# Nanobody design against a tRNA-specific adenosine deaminase

The site on this tRNA-specific adenosine deaminase, an enzyme from Pseudomonadota, posed a problem of mixed chemistry. Nonpolar side chains on its β-strands lay between helices carrying both positive and negative charges. A binder had to cover the greasy patch while finding partners for the polar groups it displaced from water.

Target sequence: MSCAFSEARAAMERGEVPVGAVIVRNGKILSFAGNQTLGDRDPTSHAEILAIRRACSAENSERLTGCDLYVTLEPCAMCAAAISFARLRRLYFAAPDPKGGAVEHGARFFSQPTCHHAPEIYGGIRALEAAEMLTSFFLSRR

Starting nanobody sequence: QVQLQESGGGLVQAGGSLRLSCAASGSSIENDAVGWYRQAPGKQREFVAISVYRQSRYAGSVKGRFTISRDNAKNTVYLQMNSLEPEDTAVYYCNVLTVFDEYWGQGTQVTVSA

Structure prediction before any mutation:
Amino acid sequence: MSCAFSEARAAMERGEVPVGAVIVRNGKILSFAGNQTLGDRDPTSHAEILAIRRACSAENSERLTGCDLYVTLEPCAMCAAAISFARLRRLYFAAPDPKGGAVEHGARFFSQPTCHHAPEIYGGIRALEAAEMLTSFFLSRR
Amino acid sequence: QVQLQESGGGLVQAGGSLRLSCAASGSSIENDAVGWYRQAPGKQREFVAISVYRQSRYAGSVKGRFTISRDNAKNTVYLQMNSLEPEDTAVYYCNVLTVFDEYWGQGTQVTVSA
């Protein structure tokens, strides 16, 4: 999780929403990314999406079987779908997102009958630290 | 716990080259993301290069001139800097990201004279 928080802080320093993601297999970091929606001028450039794309490129594969994703914020529906398509083994997330999340909130993507692959899910890891970073970011942008 | 020590900085004329080294001790870094950042006086720290798994990424301002590499047997990360420009003048920091922790070196000064 520390790598994901480092990327979240780096995203904040760029003026991006402070969300970071890291993909790991067998203790080895395969990829990591922070939010880049403003920098890329792309609404889909979420930390999870970028991390998945980078790991798939490194593996020369569209699947990340046996890999775990660590992310600082509960994934939205778009990222939850990407996680499912990539066949990720585990999802760890820090802060819940009642407004935009789709794992424990909103769409609850992995519980839907049309979701054909769901990772093991572990939320709330260092949730307070992640929430404080997000709150600080949004207050500084008022 | 990983401890990082940078070396190889110094004064060089524009167009010159330097190779920075970052020796890691305490733990192997072969499974980690390793990188270089820099901070010029009065500016924010900025990304330079990162090596993770089978990929390397570079800031646009250094792409084609700088090359990150590592030697896992020596537990060491390198930054080869070619075609140096005065704008490359900064303190260069080594960074290691593990699954659990983040580590920074003390920094090494690079000064490029016109």

All structures were computed, and the effects on binding are estimates that no experiment has checked. Residues are numbered sequentially along each chain, without an antibody numbering scheme.

In the starting model, the nanobody's CDR1 lay along target Lys28 and Ile29. CDR2 reached from target Phe32 to the helix bearing Arg54, Ala58 and Glu59, and CDR3 met the target's N-terminus. Each mutant was made from the running best, initially the starting nanobody, and compared with it.

Mutant 1. R54Q in CDR2 replaced an arginine that hydrogen-bonded to the backbone of target Ala58, and D101G in CDR3 removed an aspartate that grazed target Ser2. The mutant was predicted to bind worse and had no reliable docked position. A lost hydrogen bond or a more flexible CDR3 could have been responsible.

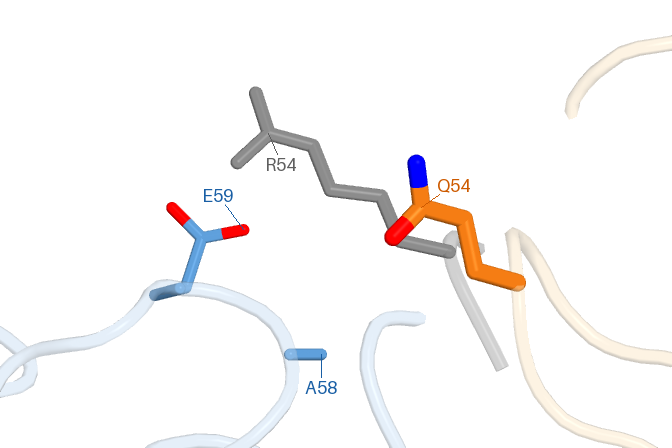
R54Q near target Ala58 and Glu59, with the old side chain in gray, the new one in orange and target residues in blue. Each close-up shows one of several predicted models, with close polar atoms joined by dashes; the text goes by what most predictions agree on, which may be fewer bonds.

Mutant 2. F100Y added a hydroxyl to a CDR3 residue whose backbone hydrogen-bonded to target Ser2. Predicted affinity was essentially unchanged, and the replacement was not kept. Tyr100 made the same bond, as expected of a contact that did not use the side chain.

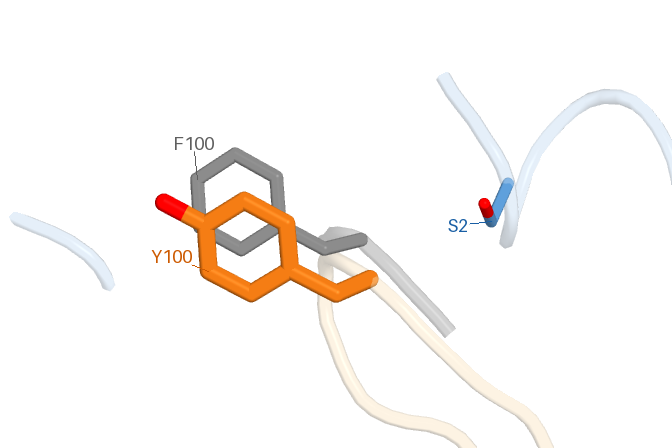
F100Y beside target Ser2.

Mutant 3. L97A and T98S shortened neighbors in CDR3. Leu97 had rested against target Cys3 and Phe32, while Thr98 only brushed Cys3 and Ile29. The modelled interaction got weaker, and the placement became uncertain. Losing the leucine's nonpolar bulk was a plausible cause, though it was not separated from the serine replacement.

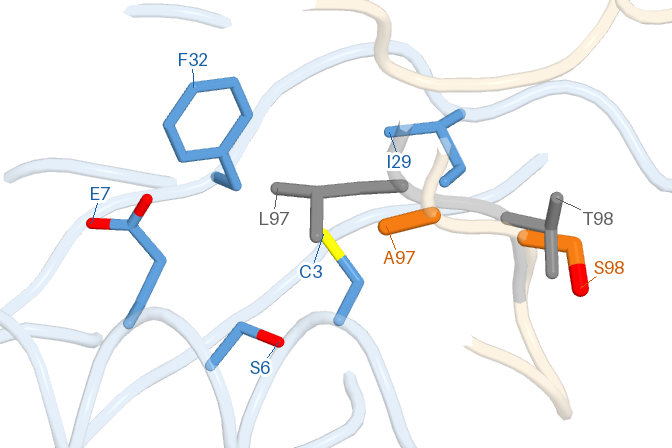
L97A and T98S with target Cys3, Ser6, Glu7, Ile29 and Phe32.

Mutant 4. R54A, Q55N and L97H were made together. The nanobody's Arg54 had bonded to the backbone of target Ala58, and Leu97 had touched target Cys3 and Phe32. Gln55 had hydrogen-bonded to target Ser57 and the backbone of target Arg54, and leaned on Ala58. Predicted affinity decreased, with no dependable pose. Shortening both CDR2 residues may have loosened the loop's hold on that helix.

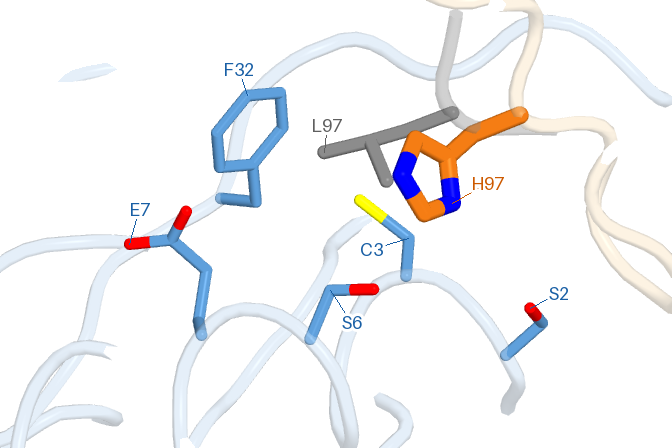
L97H with target Ser2, Cys3, Ser6, Glu7 and Phe32.

Mutant 5. I50Y and V52Y replaced CDR2 residues that lay against target Phe32, with Val52 also touching Ile29. T98I changed a marginal contact with target Cys3 and Ile29. This mutant was predicted to bind worse, and the model could not place it with confidence. The tyrosines may have been too large for the space around Phe32.

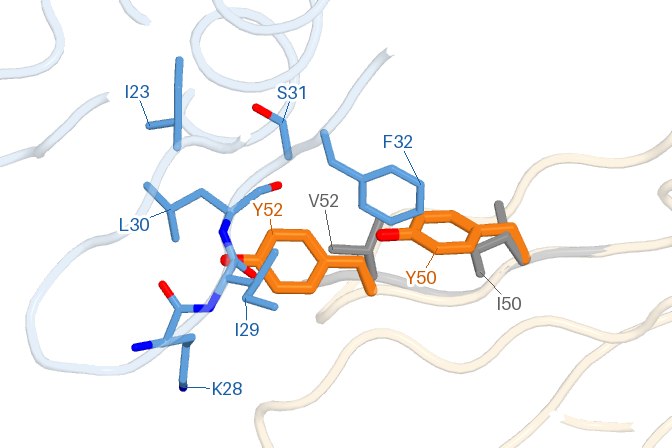
V52Y and I50Y, laid onto the earlier design's pose, with target Ile23 and Lys28 through Phe32.

Mutant 6. N31E altered a CDR1 residue that touched target Lys28 and paired with the backbone of Ile29. With it came V52S, at the contact with target Ile29 and Phe32, and D101S, at a slight contact with Ser2. The modelled interaction weakened, and no clear binding mode emerged. A hydroxyl may have suited the greasy patch poorly, but any of the three replacements could have contributed.

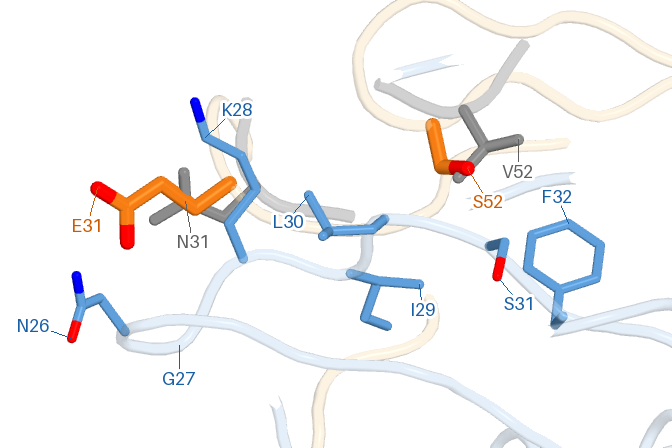
V52S and N31E along target Asn26 through Phe32.

Mutant 7. L97H alone replaced the leucine lying against target Cys3 and Phe32. Predicted affinity stayed about level, so the starting nanobody remained the running best. His97 kept the Cys3 contact but no longer reached Phe32. The position evidently tolerated a polar ring, although the ring found no hydrogen-bond partner on the target.

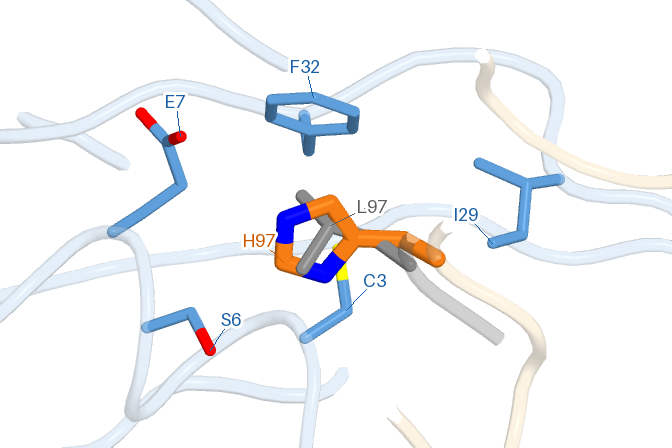
L97H with target Cys3, Ser6, Glu7, Ile29 and Phe32.

Mutant 8. V52A, R54A and Q55N shortened three CDR2 side chains. Val52 had touched target Ile29 and Phe32, while the nanobody's Arg54 and Gln55 had hydrogen-bonded to the helix around target Ala58. The mutant was predicted to bind better and became the running best.

Ala52 still touched Phe32. Ala54 now formed a backbone-to-backbone hydrogen bond with target Leu30 and lay against Ser31. Asn55 bonded to the backbone of Phe32 and contacted both that residue and target Arg54. The nanobody's Arg57 moved away from the like charge of target Arg54 and onto Phe32, while Val99 gained target Gly27 and Tyr70. Ala33 lost its contact with Phe32, and Phe100 its bond to Ser2. Together, the smaller side chains probably let CDR2 settle against the edge of the strand.

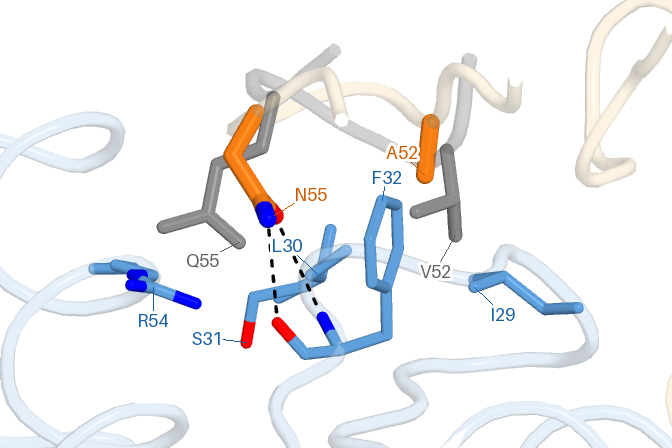
Q55N and V52A with target Ile29 through Phe32 and Arg54, the earlier binder laid onto the mutant's pose.

Mutant 9. L97H was made in the new background, where Leu97 touched only target Cys3. Predicted affinity increased greatly, and this became the running best. His97 nestled against target Ser2 and Cys3, hydrogen-bonding to Ser2 and to the Cys3 backbone. The shifted pose had apparently brought polar partners within reach that the same histidine lacked in mutant 7. This sequence also differed from mutant 4 only by V52A, so the alanine mattered greatly in this combination.

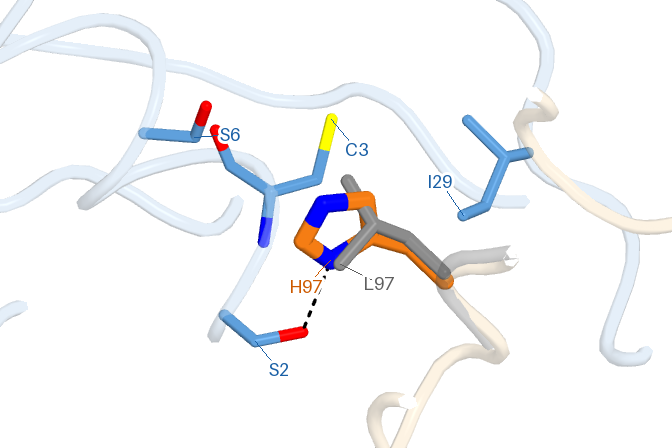
L97H with target Ser2, Cys3, Ser6 and Ile29.

Mutant 10. A54T added a branched side chain where Ala54 met target Leu30 and Ser31. H97Q replaced the histidine bonded to target Ser2 and Cys3, and T98W enlarged a residue that skimmed Ser2 and Ile29. The modelled interaction got much weaker, without a credible pose. Crowding at the strand and loss of the histidine's bonds were both possible explanations.

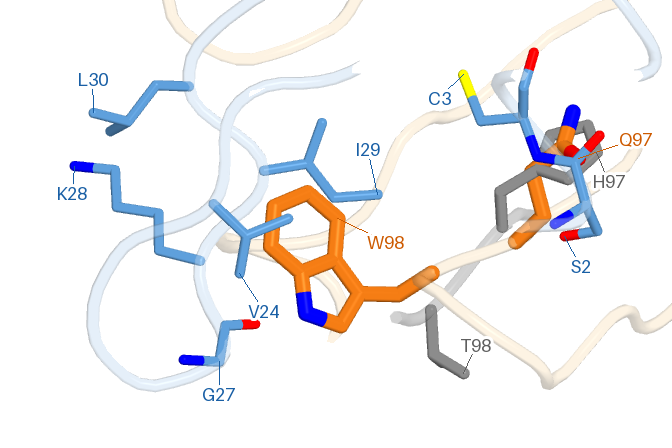
H97Q and T98W, laid onto the earlier design's pose, with target Ser2, Cys3, Val24 and Gly27 through Leu30.

Mutant 11. F100I changed a CDR3 residue that by now had no persistent contact with the target. It made little difference to predicted affinity and was not kept. Ile100 also stayed clear of the target, consistent with a position outside the core of the interface.

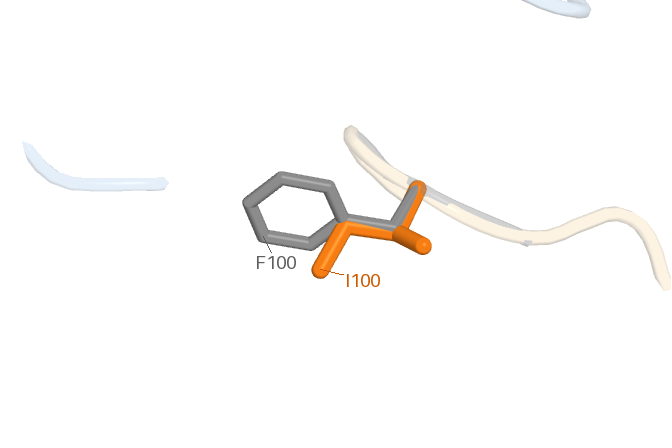
F100I, with no target residue close enough to be drawn.

Mutant 12. A52F and R57W put aromatic rings in place of CDR2 residues touching target Phe32. Arg57 had also formed a salt bridge with target Glu7, while sitting near the like charge of Arg14. The mutant was predicted to bind far worse and had no well-defined position. Tryptophan could not maintain the salt bridge, and phenylalanine probably crowded the strand, but their shares were unresolved.

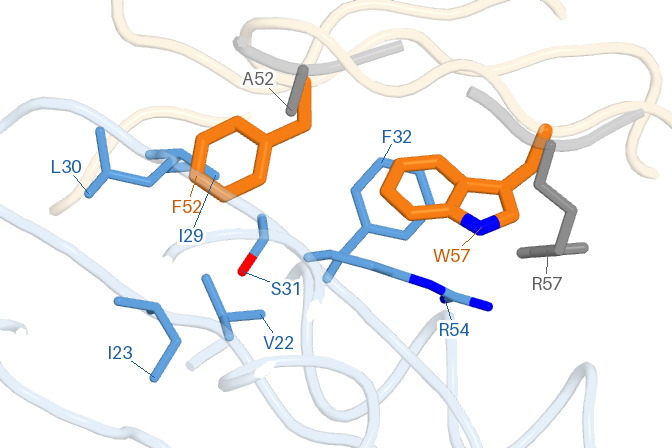
R57W and A52F, laid onto the earlier design's pose, with target Val22, Ile23, Ile29 through Phe32 and Arg54.

Mutant 13. T98K and F100I were combined in CDR3. Thr98 had only grazed target Ser2 and Ile29, and Phe100 had no lasting contact. Predicted affinity increased, and both replacements entered the running best. Lys98 remained at the margin of the same residues, Ile100 brushed target Met1 and Ser2, and the nanobody's Glu102 came to rest against Ser2. Since F100I alone had been neutral, the lysine probably contributed, alone or with the isoleucine. These light contacts did not explain how.

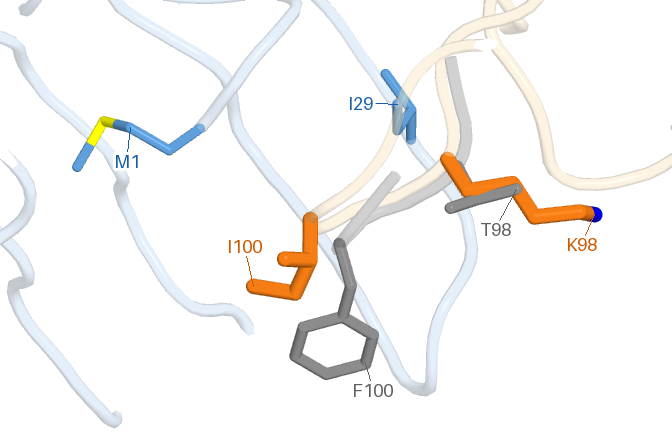
T98K and F100I with target Met1 and Ile29.

Mutant 14. V99A trimmed a CDR3 valine that fitted against target Val24, Gly27 and Tyr70 and paired with the backbone of Met1. The modelled interaction got weaker. Ala99 retained the backbone bond but lost the side-chain contacts, suggesting that the valine's methyl groups filled a useful nonpolar recess.

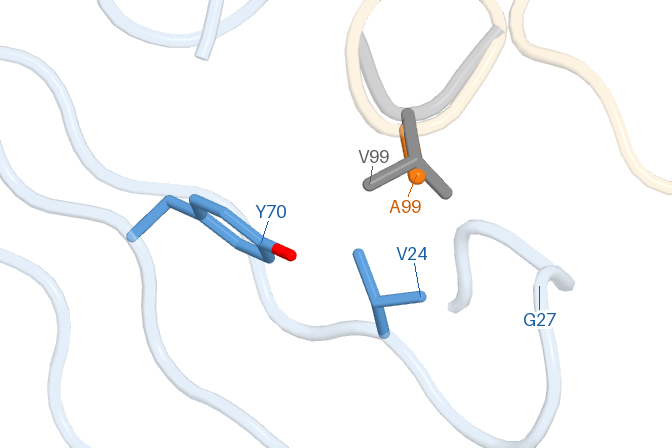
V99A with target Val24, Gly27 and Tyr70.

Mutant 15. E102T replaced the CDR3 glutamate resting against target Ser2. This mutant was predicted to bind worse. Thr102 made a hydrogen bond to Ser2, but His97 lost its bond to the backbone of target Cys3. The new bond seemed to come at the expense of a more useful arrangement nearby.

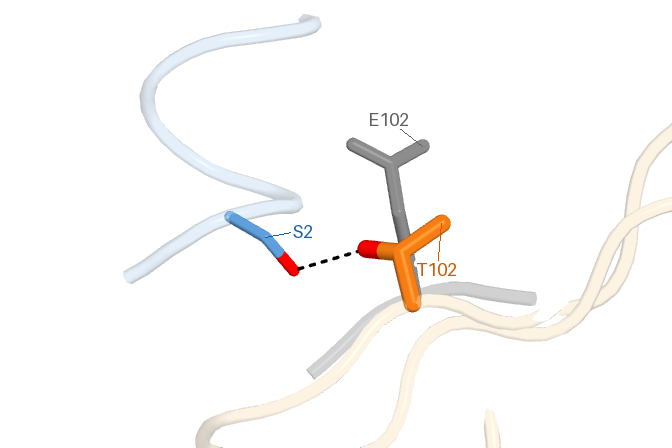
E102T beside target Ser2.

Mutant 16. N55Y replaced the CDR2 asparagine that bonded to the backbone of target Phe32 and touched Phe32 and Arg54. Predicted affinity decreased sharply. Tyr55 still touched both residues and hydrogen-bonded to target Arg54, and Ala52 gained a contact with Ile29. However, the bond to Phe32 disappeared, Ala54 lost its hold on Leu30 and Ser31, and Arg57 left Phe32. The large ring probably pried CDR2 off the strand edge.

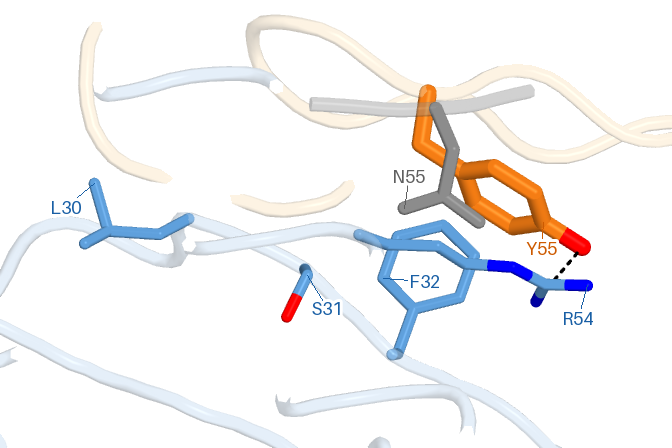
N55Y with target Leu30, Ser31, Phe32 and Arg54.

Mutant 17. N55K put a long, positive side chain at the same contact with target Phe32 and Arg54. The modelled interaction became far weaker, and no trustworthy pose remained. Like tyrosine, lysine probably could not reproduce the short amide's fit to the backbone, and its charge may also have repelled target Arg54.

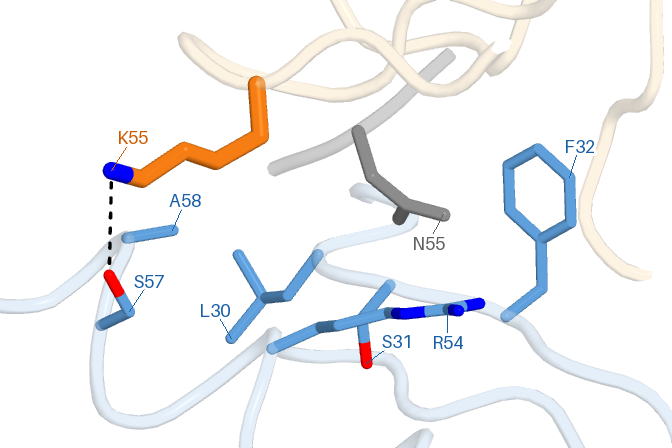
N55K with target Leu30, Ser31, Phe32, Arg54, Ser57 and Ala58.

Mutant 18. H97Q replaced the histidine bonded to target Ser2 and Cys3, and D101A changed a residue whose backbone bonded to Ser2. The mutant was predicted to bind much worse. Gln97 held on to Cys3 but lost Ser2, and Ala101 made no stable contact. Glu102 also left Ser2, and framework Tyr37 lost a hydrogen bond to target Ser6. The network around the N-terminus appeared to loosen as a whole, though neither replacement was tested alone.

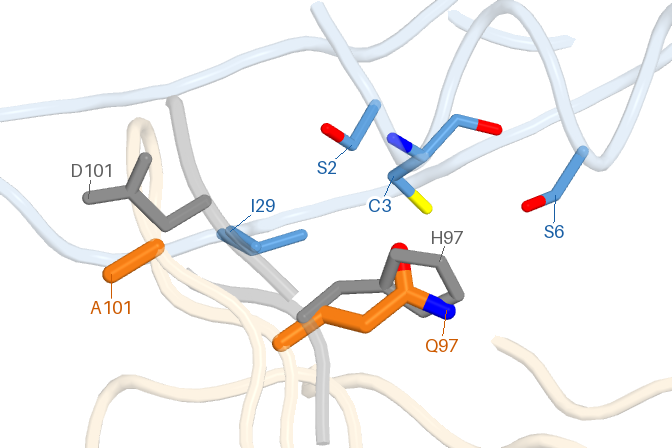
H97Q and D101A with target Ser2, Cys3, Ser6 and Ile29.

The best design overall was mutant 13, carrying V52A, R54A, Q55N, L97H, T98K and F100I. It had a confidently modelled interface and was predicted to bind far better than the starting nanobody.

Final nanobody sequence: QVQLQESGGGLVQAGGSLRLSCAASGSSIENDAVGWYRQAPGKQREFVAISAYANSRYAGSVKGRFTISRDNAKNTVYLQMNSLEPEDTAVYYCNVHKVIDEYWGQGTQVTVSA

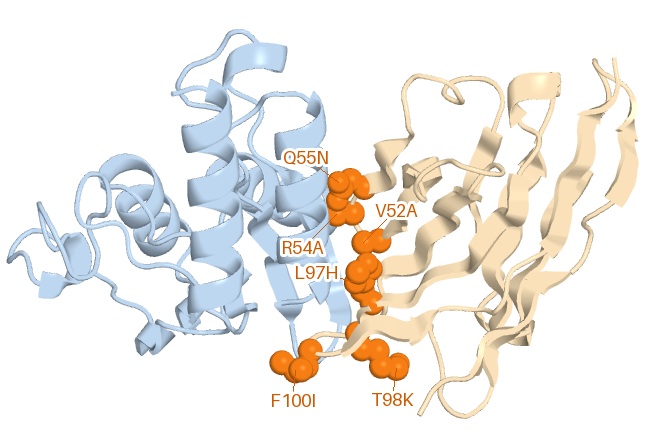
The final complex, with the target in pale blue, the nanobody in pale orange and the side chains that differ from the start as orange spheres.

At the target's Ile29 to Phe32 strand, the predictions favored a close approach with backbone hydrogen bonds. That meant alanine at nanobody positions 52 and 54 and a short amide at 55, with Ile50 and Arg57 helping to cover Phe32. Arg57 also paired with target Glu7. Asn31, Tyr53 and Tyr37 supplied further contacts, to target Ile29, Glu59 and Ser6 respectively, but were not tested individually.

At the target's N-terminus, the predictions favored histidine at nanobody position 97, provided CDR2 had been shortened, with Asp101 and Glu102 retained beside target Ser2. Position 99 needed nonpolar bulk, here valine, against target Val24, Gly27 and Tyr70. Position 100 was tolerant, and Lys98 was favored alongside Ile100 for unclear reasons.

The predictions argued against tyrosine or lysine at 55, against trimming Val99 and, less directly, against aromatic rings at 52. They also disfavored gaining a side-chain hydrogen bond at the cost of an existing bond to the target's backbone.